A nanobody against an archaeal molybdopterin synthase sulfur carrier subunit

The target is the sulfur carrier subunit of molybdopterin synthase from a Thermoproteota archaeon, or possibly one domain of it.

Target sequence: MPLVKVKLYMSFREIAGSEEISLYLPDGATVADMLEEISKELPELGRRIEKEDYILMKGGRWPKPHEKLSEGDEFALFPPVGGGSPEVL

Its site combines helical residues between A32 and K40, and at I49 and E50, with loops around P26, E52 and H66. The surface mixes acidic side chains with nonpolar patches.

The binder is a 118-residue nanobody, numbered sequentially along its chain rather than by an antibody scheme.

Starting binder: QVQLVESGGGLVQPGGSLRLSCVASGFTDDSGSSNWFRQAPGKEREFVAGVMRIIGQSYYADSVKGRFTVSRDDAKNTVYLQMNSLKPEDTGVYYCKRYDRSQGEALWGQGTQVTVSS

Computed backbone of the complex, before any changes:
């Protein structure tokens, strides 16, 4: 069961009541499964994800939804700046 | 006993269409994504398309974008893959995969063969 960490920024911290969340996911789970689990645990954040009102980063890149999770993976989840398209870091 | 069963595969000419079904039974938790993978002879299993069940977003491999559409019917606990403009490169065994939180694992179906041949 990989353990993954999601660091939260800006208003997402207030929604979660934490600067980060940790998730244990089954073997073979993906980024999409991680987002689904977040949405189940935190419905208000899930509504933001459903509306595509978020940026998700793994290191300097936007991970693909079907990408498999590995033990110790770290992500950053934050709202879009200025209401525009996310920038590639 | 949880199960995923694929159906709808077959032999089709290039440019043709097929609709695959993945019927789920025995699941007690509807969270997690549903995904389609395929495996061609002598190759590794590769991602094709998926849909997030809670979030409702669909996502696709670059090689199938604009040709394939994933959809679902929650009342029938079924996920569909509509495959249009089929190419010989789409030939393979198609599997559905679903995350099952209550079992602590992702589950695979047995697969359905798709053959695109002139």
């Amino acid at each position: 069961m990989p353990l993954v960490k999601v660091k939260l920024y800006m208003s997402f911290r207030e929604i979660a009541g934490s600067e980060e969340i940790s998730l244990y996911l089954p073997d073979g789970a993906t980024v999409a499964d991680m987002l689904e689990e977040i949405s189940k645990e935190l419905p208000e954040l899930g509504r933001r994800i459903e509306k595509e009102d978020y940026i998700l980063m793994k290191g300097g890149r936007w991970p693909k939804p079907h990408e498999k999770l590995s033990e110790g993976d770290e992500f950053a989840l934050f709202p879009p700046v200025g209401g525009g398209s996310p920038e590639v870091l | 006993q949880v199960q995923l069963v694929e159906s709808g595969g077959g032999l089709v000419q290039p440019g043709g269409s097929l609709r695959l079904s993945c019927v789920a039974s025995g699941f007690t938790d509807d969270s997690g994504s549903s995904n389609w993978f395929r495996q061609a002879p002598g190759k590794e299993r590769e991602f094709v398309a998926g849909v997030m069940r809670i979030i409702g977003q669909s996502y696709y491999a670059d090689s199938v974008k604009g040709r394939f559409t994933v959809s679902r019917d929650d009342a029938k606990n079924t996920v569909y893959l509509q495959m249009n403009s089929l190419k010989p490169e789409d030939t393979g065994v198609y599997y559905c995969k679903r995350y099952d939180r209550s079992q602590g694992e992702a589950l695979w179906g047995q697969g359905t063969q798709v053959t695109v041949s002139s």

All structures and binding effects here are computed predictions, not experimental measurements. Each mutant is built on the working design, the best so far, and compared with it. Mutations are always in the binder.

We begin with I54→T in CDR2, where isoleucine lies against target E36 and K40 and its backbone hydrogen-bonds to E36. Relative to the working design, this mutant is predicted to bind worse. It has no reliable pose, but threonine plausibly covers less of those side chains' carbon stems.

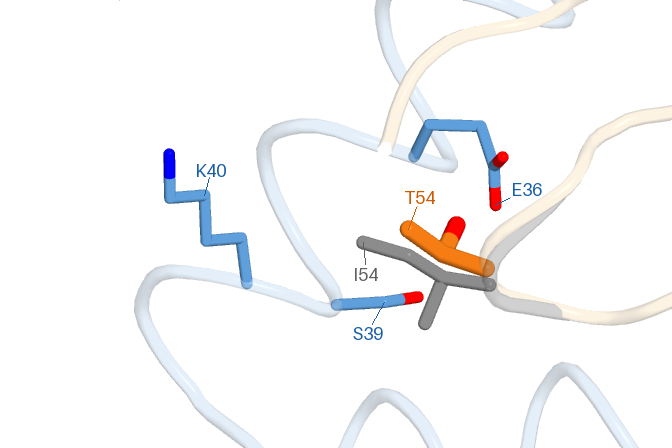
I54→T overlaid on the earlier pose near target E36, S39 and K40, with the old side chain gray, the new one orange and the target blue. These views use one predicted model apiece and draw its polar contacts as dashes; a bond that most other predictions lack is treated as absent in the text.

D30→S changes a CDR1 aspartate that has no lasting contact with the target. It is expected to make the binder tighter, and becomes part of the working design. Serine makes no lasting contact either, and binder I55 loses its packing against target S39, so the contacts do not explain the gain. Removing negative charge may help against an acidic site.

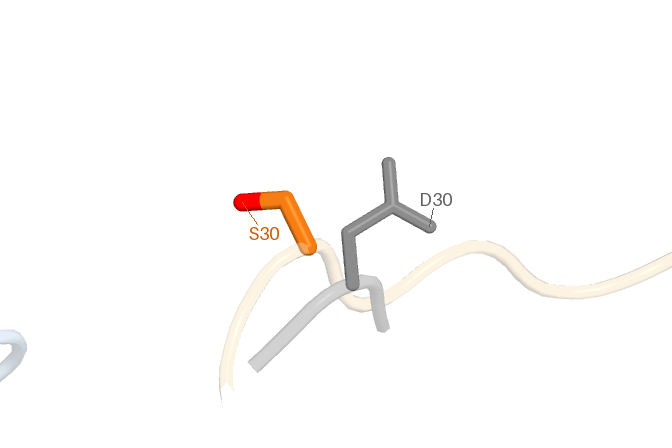
D30→S, with no target residue near enough to draw.

S33→Y replaces a CDR1 serine that hydrogen-bonds to target D33 through both backbone and side chain. In prediction, the variant performs far worse than the working design. No convincing pose emerges, perhaps because the bulky ring cannot put its hydroxyl where serine did.

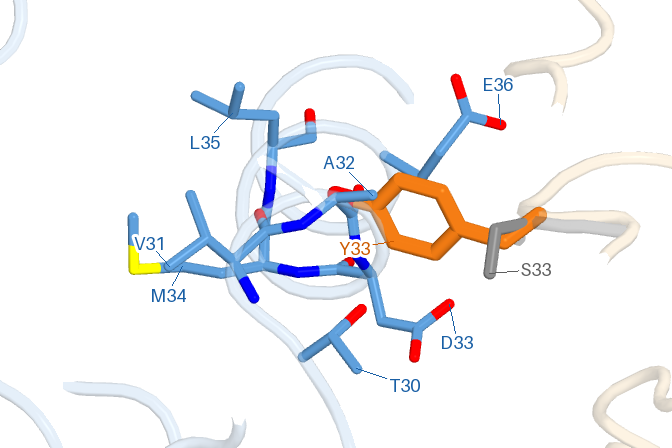
S33→Y overlaid on the earlier pose beside target A32, D33 and E36.

Y59→I alters the CDR2 tyrosine resting on target A32, P65 and H66. Its predicted binding is much weaker than the working design's. The pose is uncertain, though a shorter, branched side chain probably cannot span this patch.

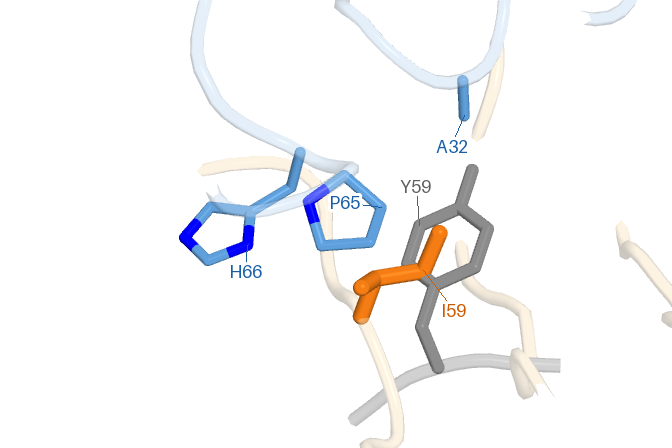
Y59→I with target A32, P65 and H66.

R101→Y exchanges a CDR3 arginine that hydrogen-bonds to the backbone of target Y24. The computed result is a far looser binder. Tyrosine bonds to the backbone of target D33 instead, and binder G32 loses its backbone bond to target E36. Lost positive charge may also matter, since the arginine pairs with target E37 in the starting design.

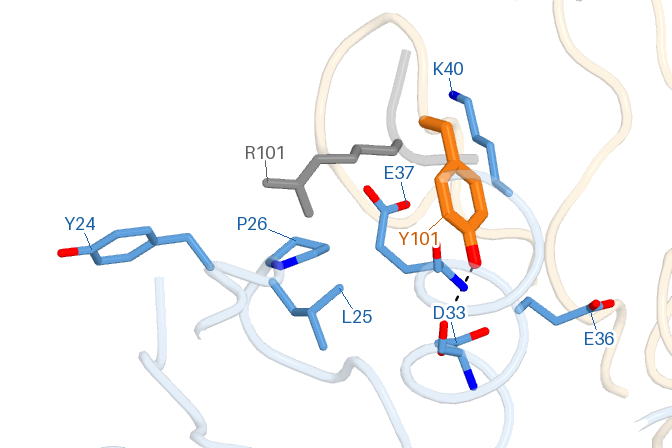
R101→Y with target Y24, D33, E36 and E37.

G32→Y adds a ring at the CDR1 glycine whose backbone bonds to target E36. This mutant is predicted to bind far worse than the working design. It yields no dependable pose, suggesting little room for bulk beside the helix.

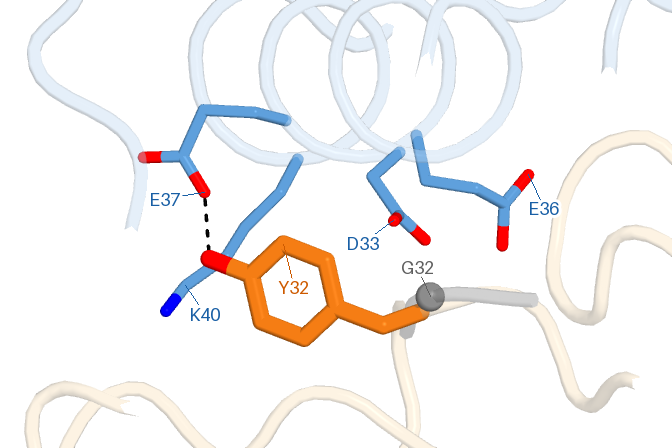
G32→Y with target D33, E36, E37 and K40.

Y59→F removes just the hydroxyl from the tyrosine on target A32, P65 and H66. As modelled, it makes the binder much looser. Phenylalanine still touches A32 and P65 but no longer H66. A ring alone seems insufficient, and the hydroxyl may extend or position the side chain.

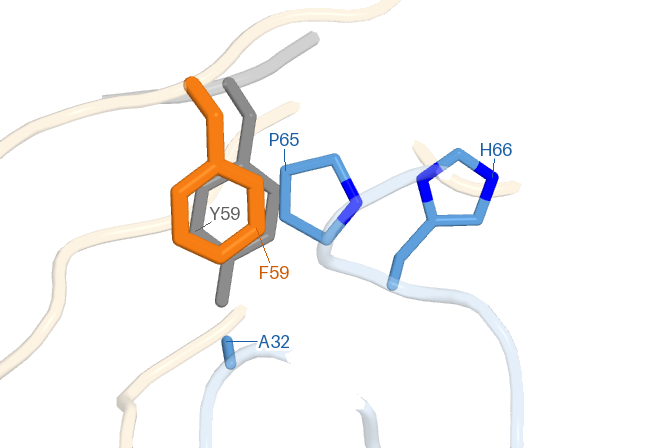
Y59→F with target A32, P65 and H66.

I55→Q changes a CDR2 isoleucine that nestles against target L35, I49 and E50, with a backbone bond to E36. The variant is predicted to perform far worse than the working design. No clear pose is found, but a polar amide is plausibly a poor match for this largely nonpolar recess.

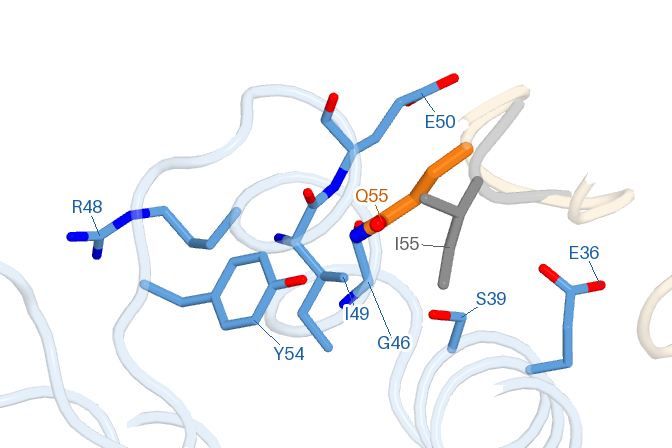
I55→Q overlaid on the earlier pose near target E36, S39, I49 and E50.

G32→L places an aliphatic side chain on the glycine that bonds to target E36. Computed binding is much weaker than the working design's. Leucine leans on target E36 and E37, but the backbone bond disappears, as does binder R101's bond to target Y24. Together with the tyrosine result, this suggests that glycine's close approach is worth more than added packing.

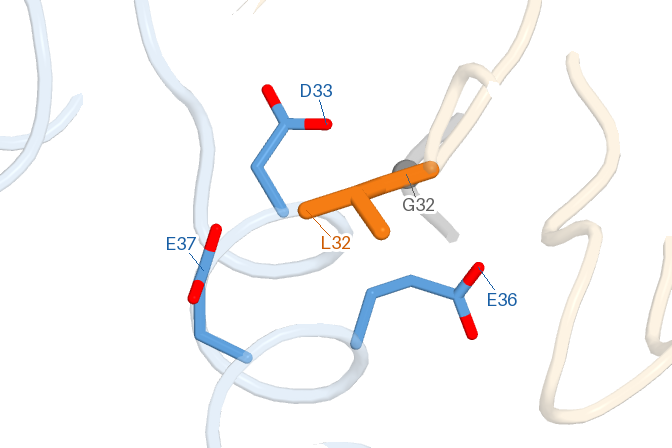
G32→L with target D33, E36 and E37.

S33→A strips the hydroxyl from the serine bonded to target D33. The expected outcome is a far looser binder. There is no trustworthy pose. Alanine should fit easily, so the likely cost is the side-chain hydrogen bond, which neither it nor tyrosine seems able to replace.

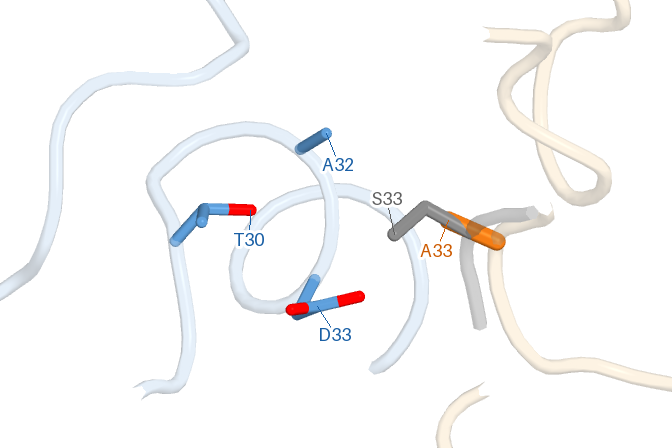
S33→A overlaid on the earlier pose with target T30, A32 and D33.

I54→S puts a small polar residue where isoleucine covers target E36 and K40. Relative to the working design, it is expected to bind far worse. The model settles on no firm pose, consistent with a need for nonpolar bulk here.

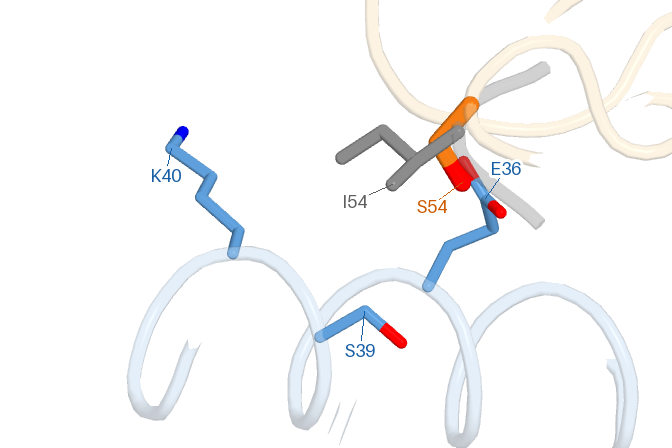
I54→S overlaid on the earlier pose with target E36, S39 and K40.

I54→A trims the same isoleucine on target E36 and K40 to a methyl group. This is predicted to make the binder much looser. Again the pose is unreliable. Because alanine is nonpolar, lost size seems to matter even without added polarity.

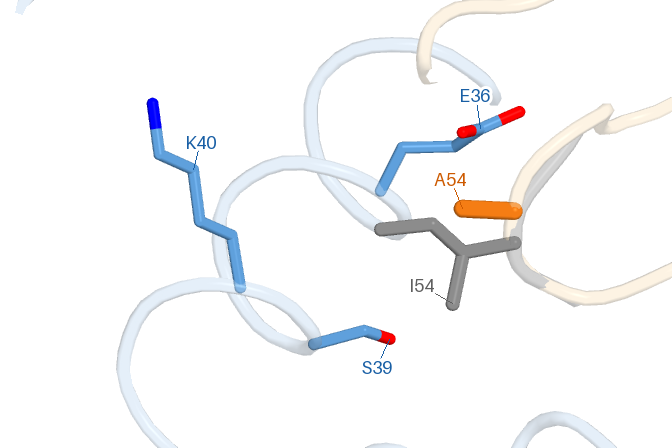
I54→A with target E36, S39 and K40.

I55→Y enlarges the residue tucked against target L35, I49 and E50. In prediction, it performs far worse than the working design. No credible pose results. With glutamine also disfavored, the recess appears to want a compact hydrocarbon side chain.

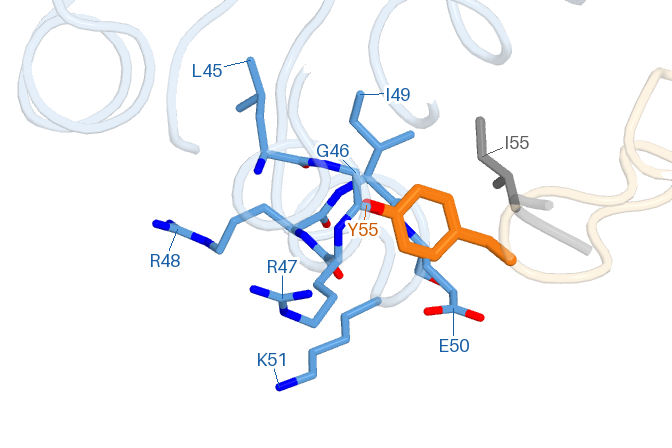
I55→Y overlaid on the earlier pose near target R48, I49 and E50.

Y59→V shortens the tyrosine spanning target A32, P65 and H66. Its modelled binding is much weaker than the working design's. The pose is unresolved, and valine presumably lacks the reach, as isoleucine did.

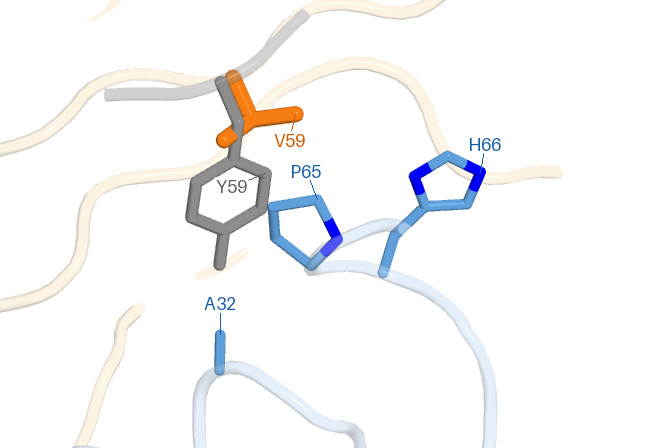
Y59→V with target A32, P65 and H66.

I54→T returns, now alongside D30→S, again replacing the isoleucine on target E36 and K40. The prediction is a far looser binder than the working design. Threonine keeps the backbone bond to E36 and adds a side-chain one, but the packing is gone. Binder I55 also loses its bond to target E36, and binder R101 its bond to target Y24. A new hydrogen bond apparently cannot make up for lost nonpolar cover.

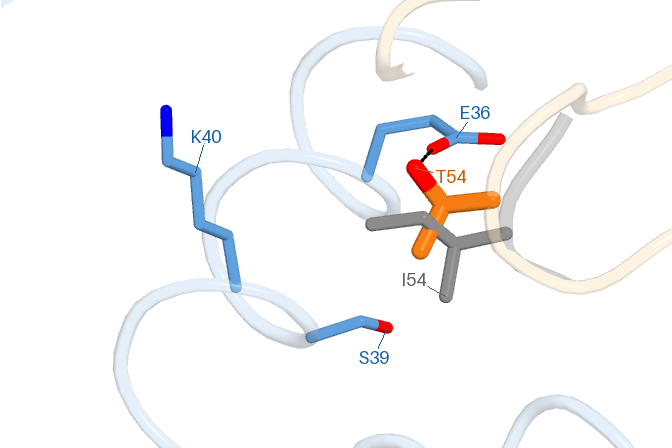
I54→T with target E36, S39 and K40.

Y59→L offers a differently branched side chain in place of the tyrosine on target A32, P65 and H66. It is computed to bind far worse than the working design, and has no secure pose. Every substitute tried suggests that this patch needs both tyrosine's ring and its hydroxyl.

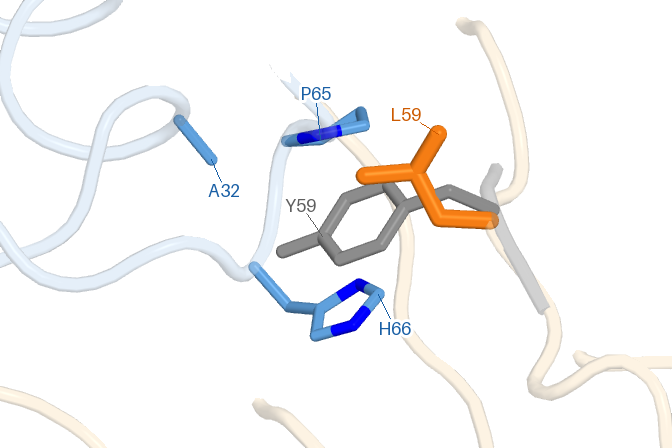
Y59→L overlaid on the earlier pose with target A32, P65 and H66.

Y99→L replaces a CDR3 tyrosine lying against target L25, P26, A29 and D33. It is expected to make the binder much tighter, and joins D30→S in the working design. Leucine keeps P26, A29 and D33 but gives up L25, while binder R101 loses its bond to target Y24. These losses do not explain the gain, though a smaller side chain may let CDR3 settle more comfortably against the target's loop.

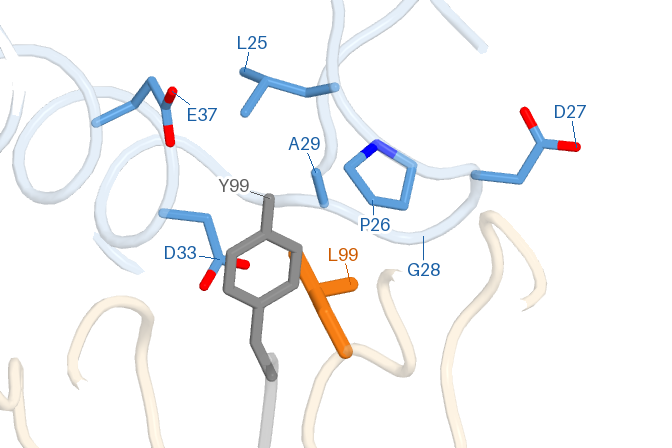
Y99→L with target L25, P26, A29 and D33.

Q57→I changes a CDR2 glutamine that bonds to the backbone of target I49 and E50 and touches E52. The variant is predicted to perform on par with the working design, and is not carried forward. Isoleucine retains only the packing on E52, so those hydrogen bonds may contribute little, or be offset by nonpolar contact.

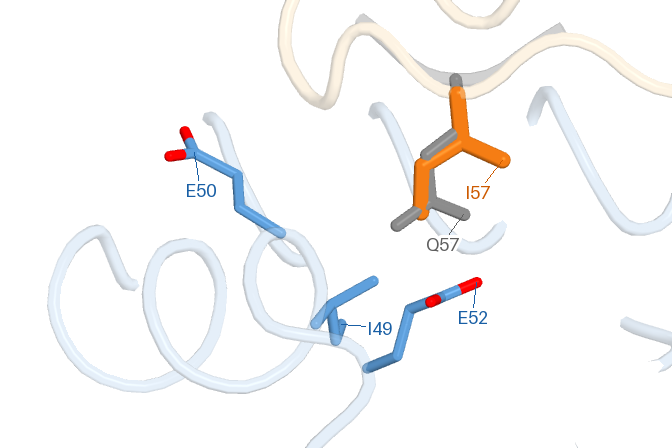
Q57→I with target I49, E50 and E52.

The best design overall is D30→S + Y99→L, predicted to bind far better than the start, with a confidently modelled interface.

Final binder: QVQLVESGGGLVQPGGSLRLSCVASGFTDSSGSSNWFRQAPGKEREFVAGVMRIIGQSYYADSVKGRFTVSRDDAKNTVYLQMNSLKPEDTGVYYCKRLDRSQGEALWGQGTQVTVSS

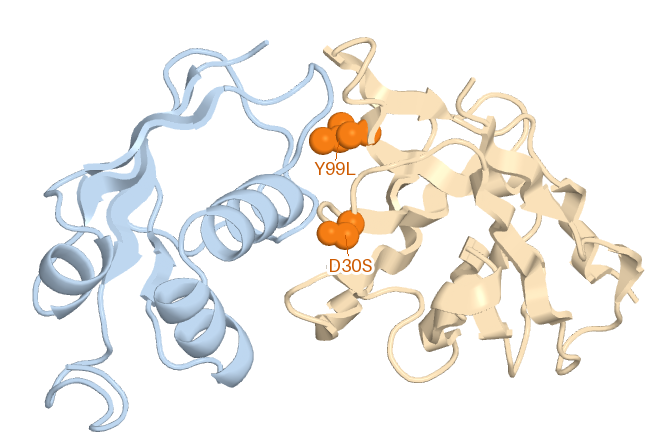
The final complex, with the target pale blue, the binder pale orange and side chains that differ from the start as orange spheres.

The predictions favor a binder that fits closely along the target helix carrying D33 and E36. In CDR1, that means glycine at 32 for a backbone bond to target E36, and serine at 33 to bond with target D33. In CDR2, they favor isoleucine at 54 over target E36 and K40, isoleucine at 55 against target L35 and I49, and tyrosine at 59 across target A32, P65 and H66. In CDR3, they favor leucine at 99 against target P26 and A29, and arginine at 101, which forms a salt bridge with target E37 in the final model.

Binder F47, M52, R53 and K97 also make contact, as do the backbones of G104 and A106 with target D27, but these positions are untested. Binder position 57 accepts glutamine or isoleucine, and position 30 does better with serine than aspartate. The predictions argue against bulk at binder 32, losing the small hydroxyl side chain at 33, shrinking 54, polar or aromatic replacements at 55, and giving up the tyrosine at 59 or the arginine at 101.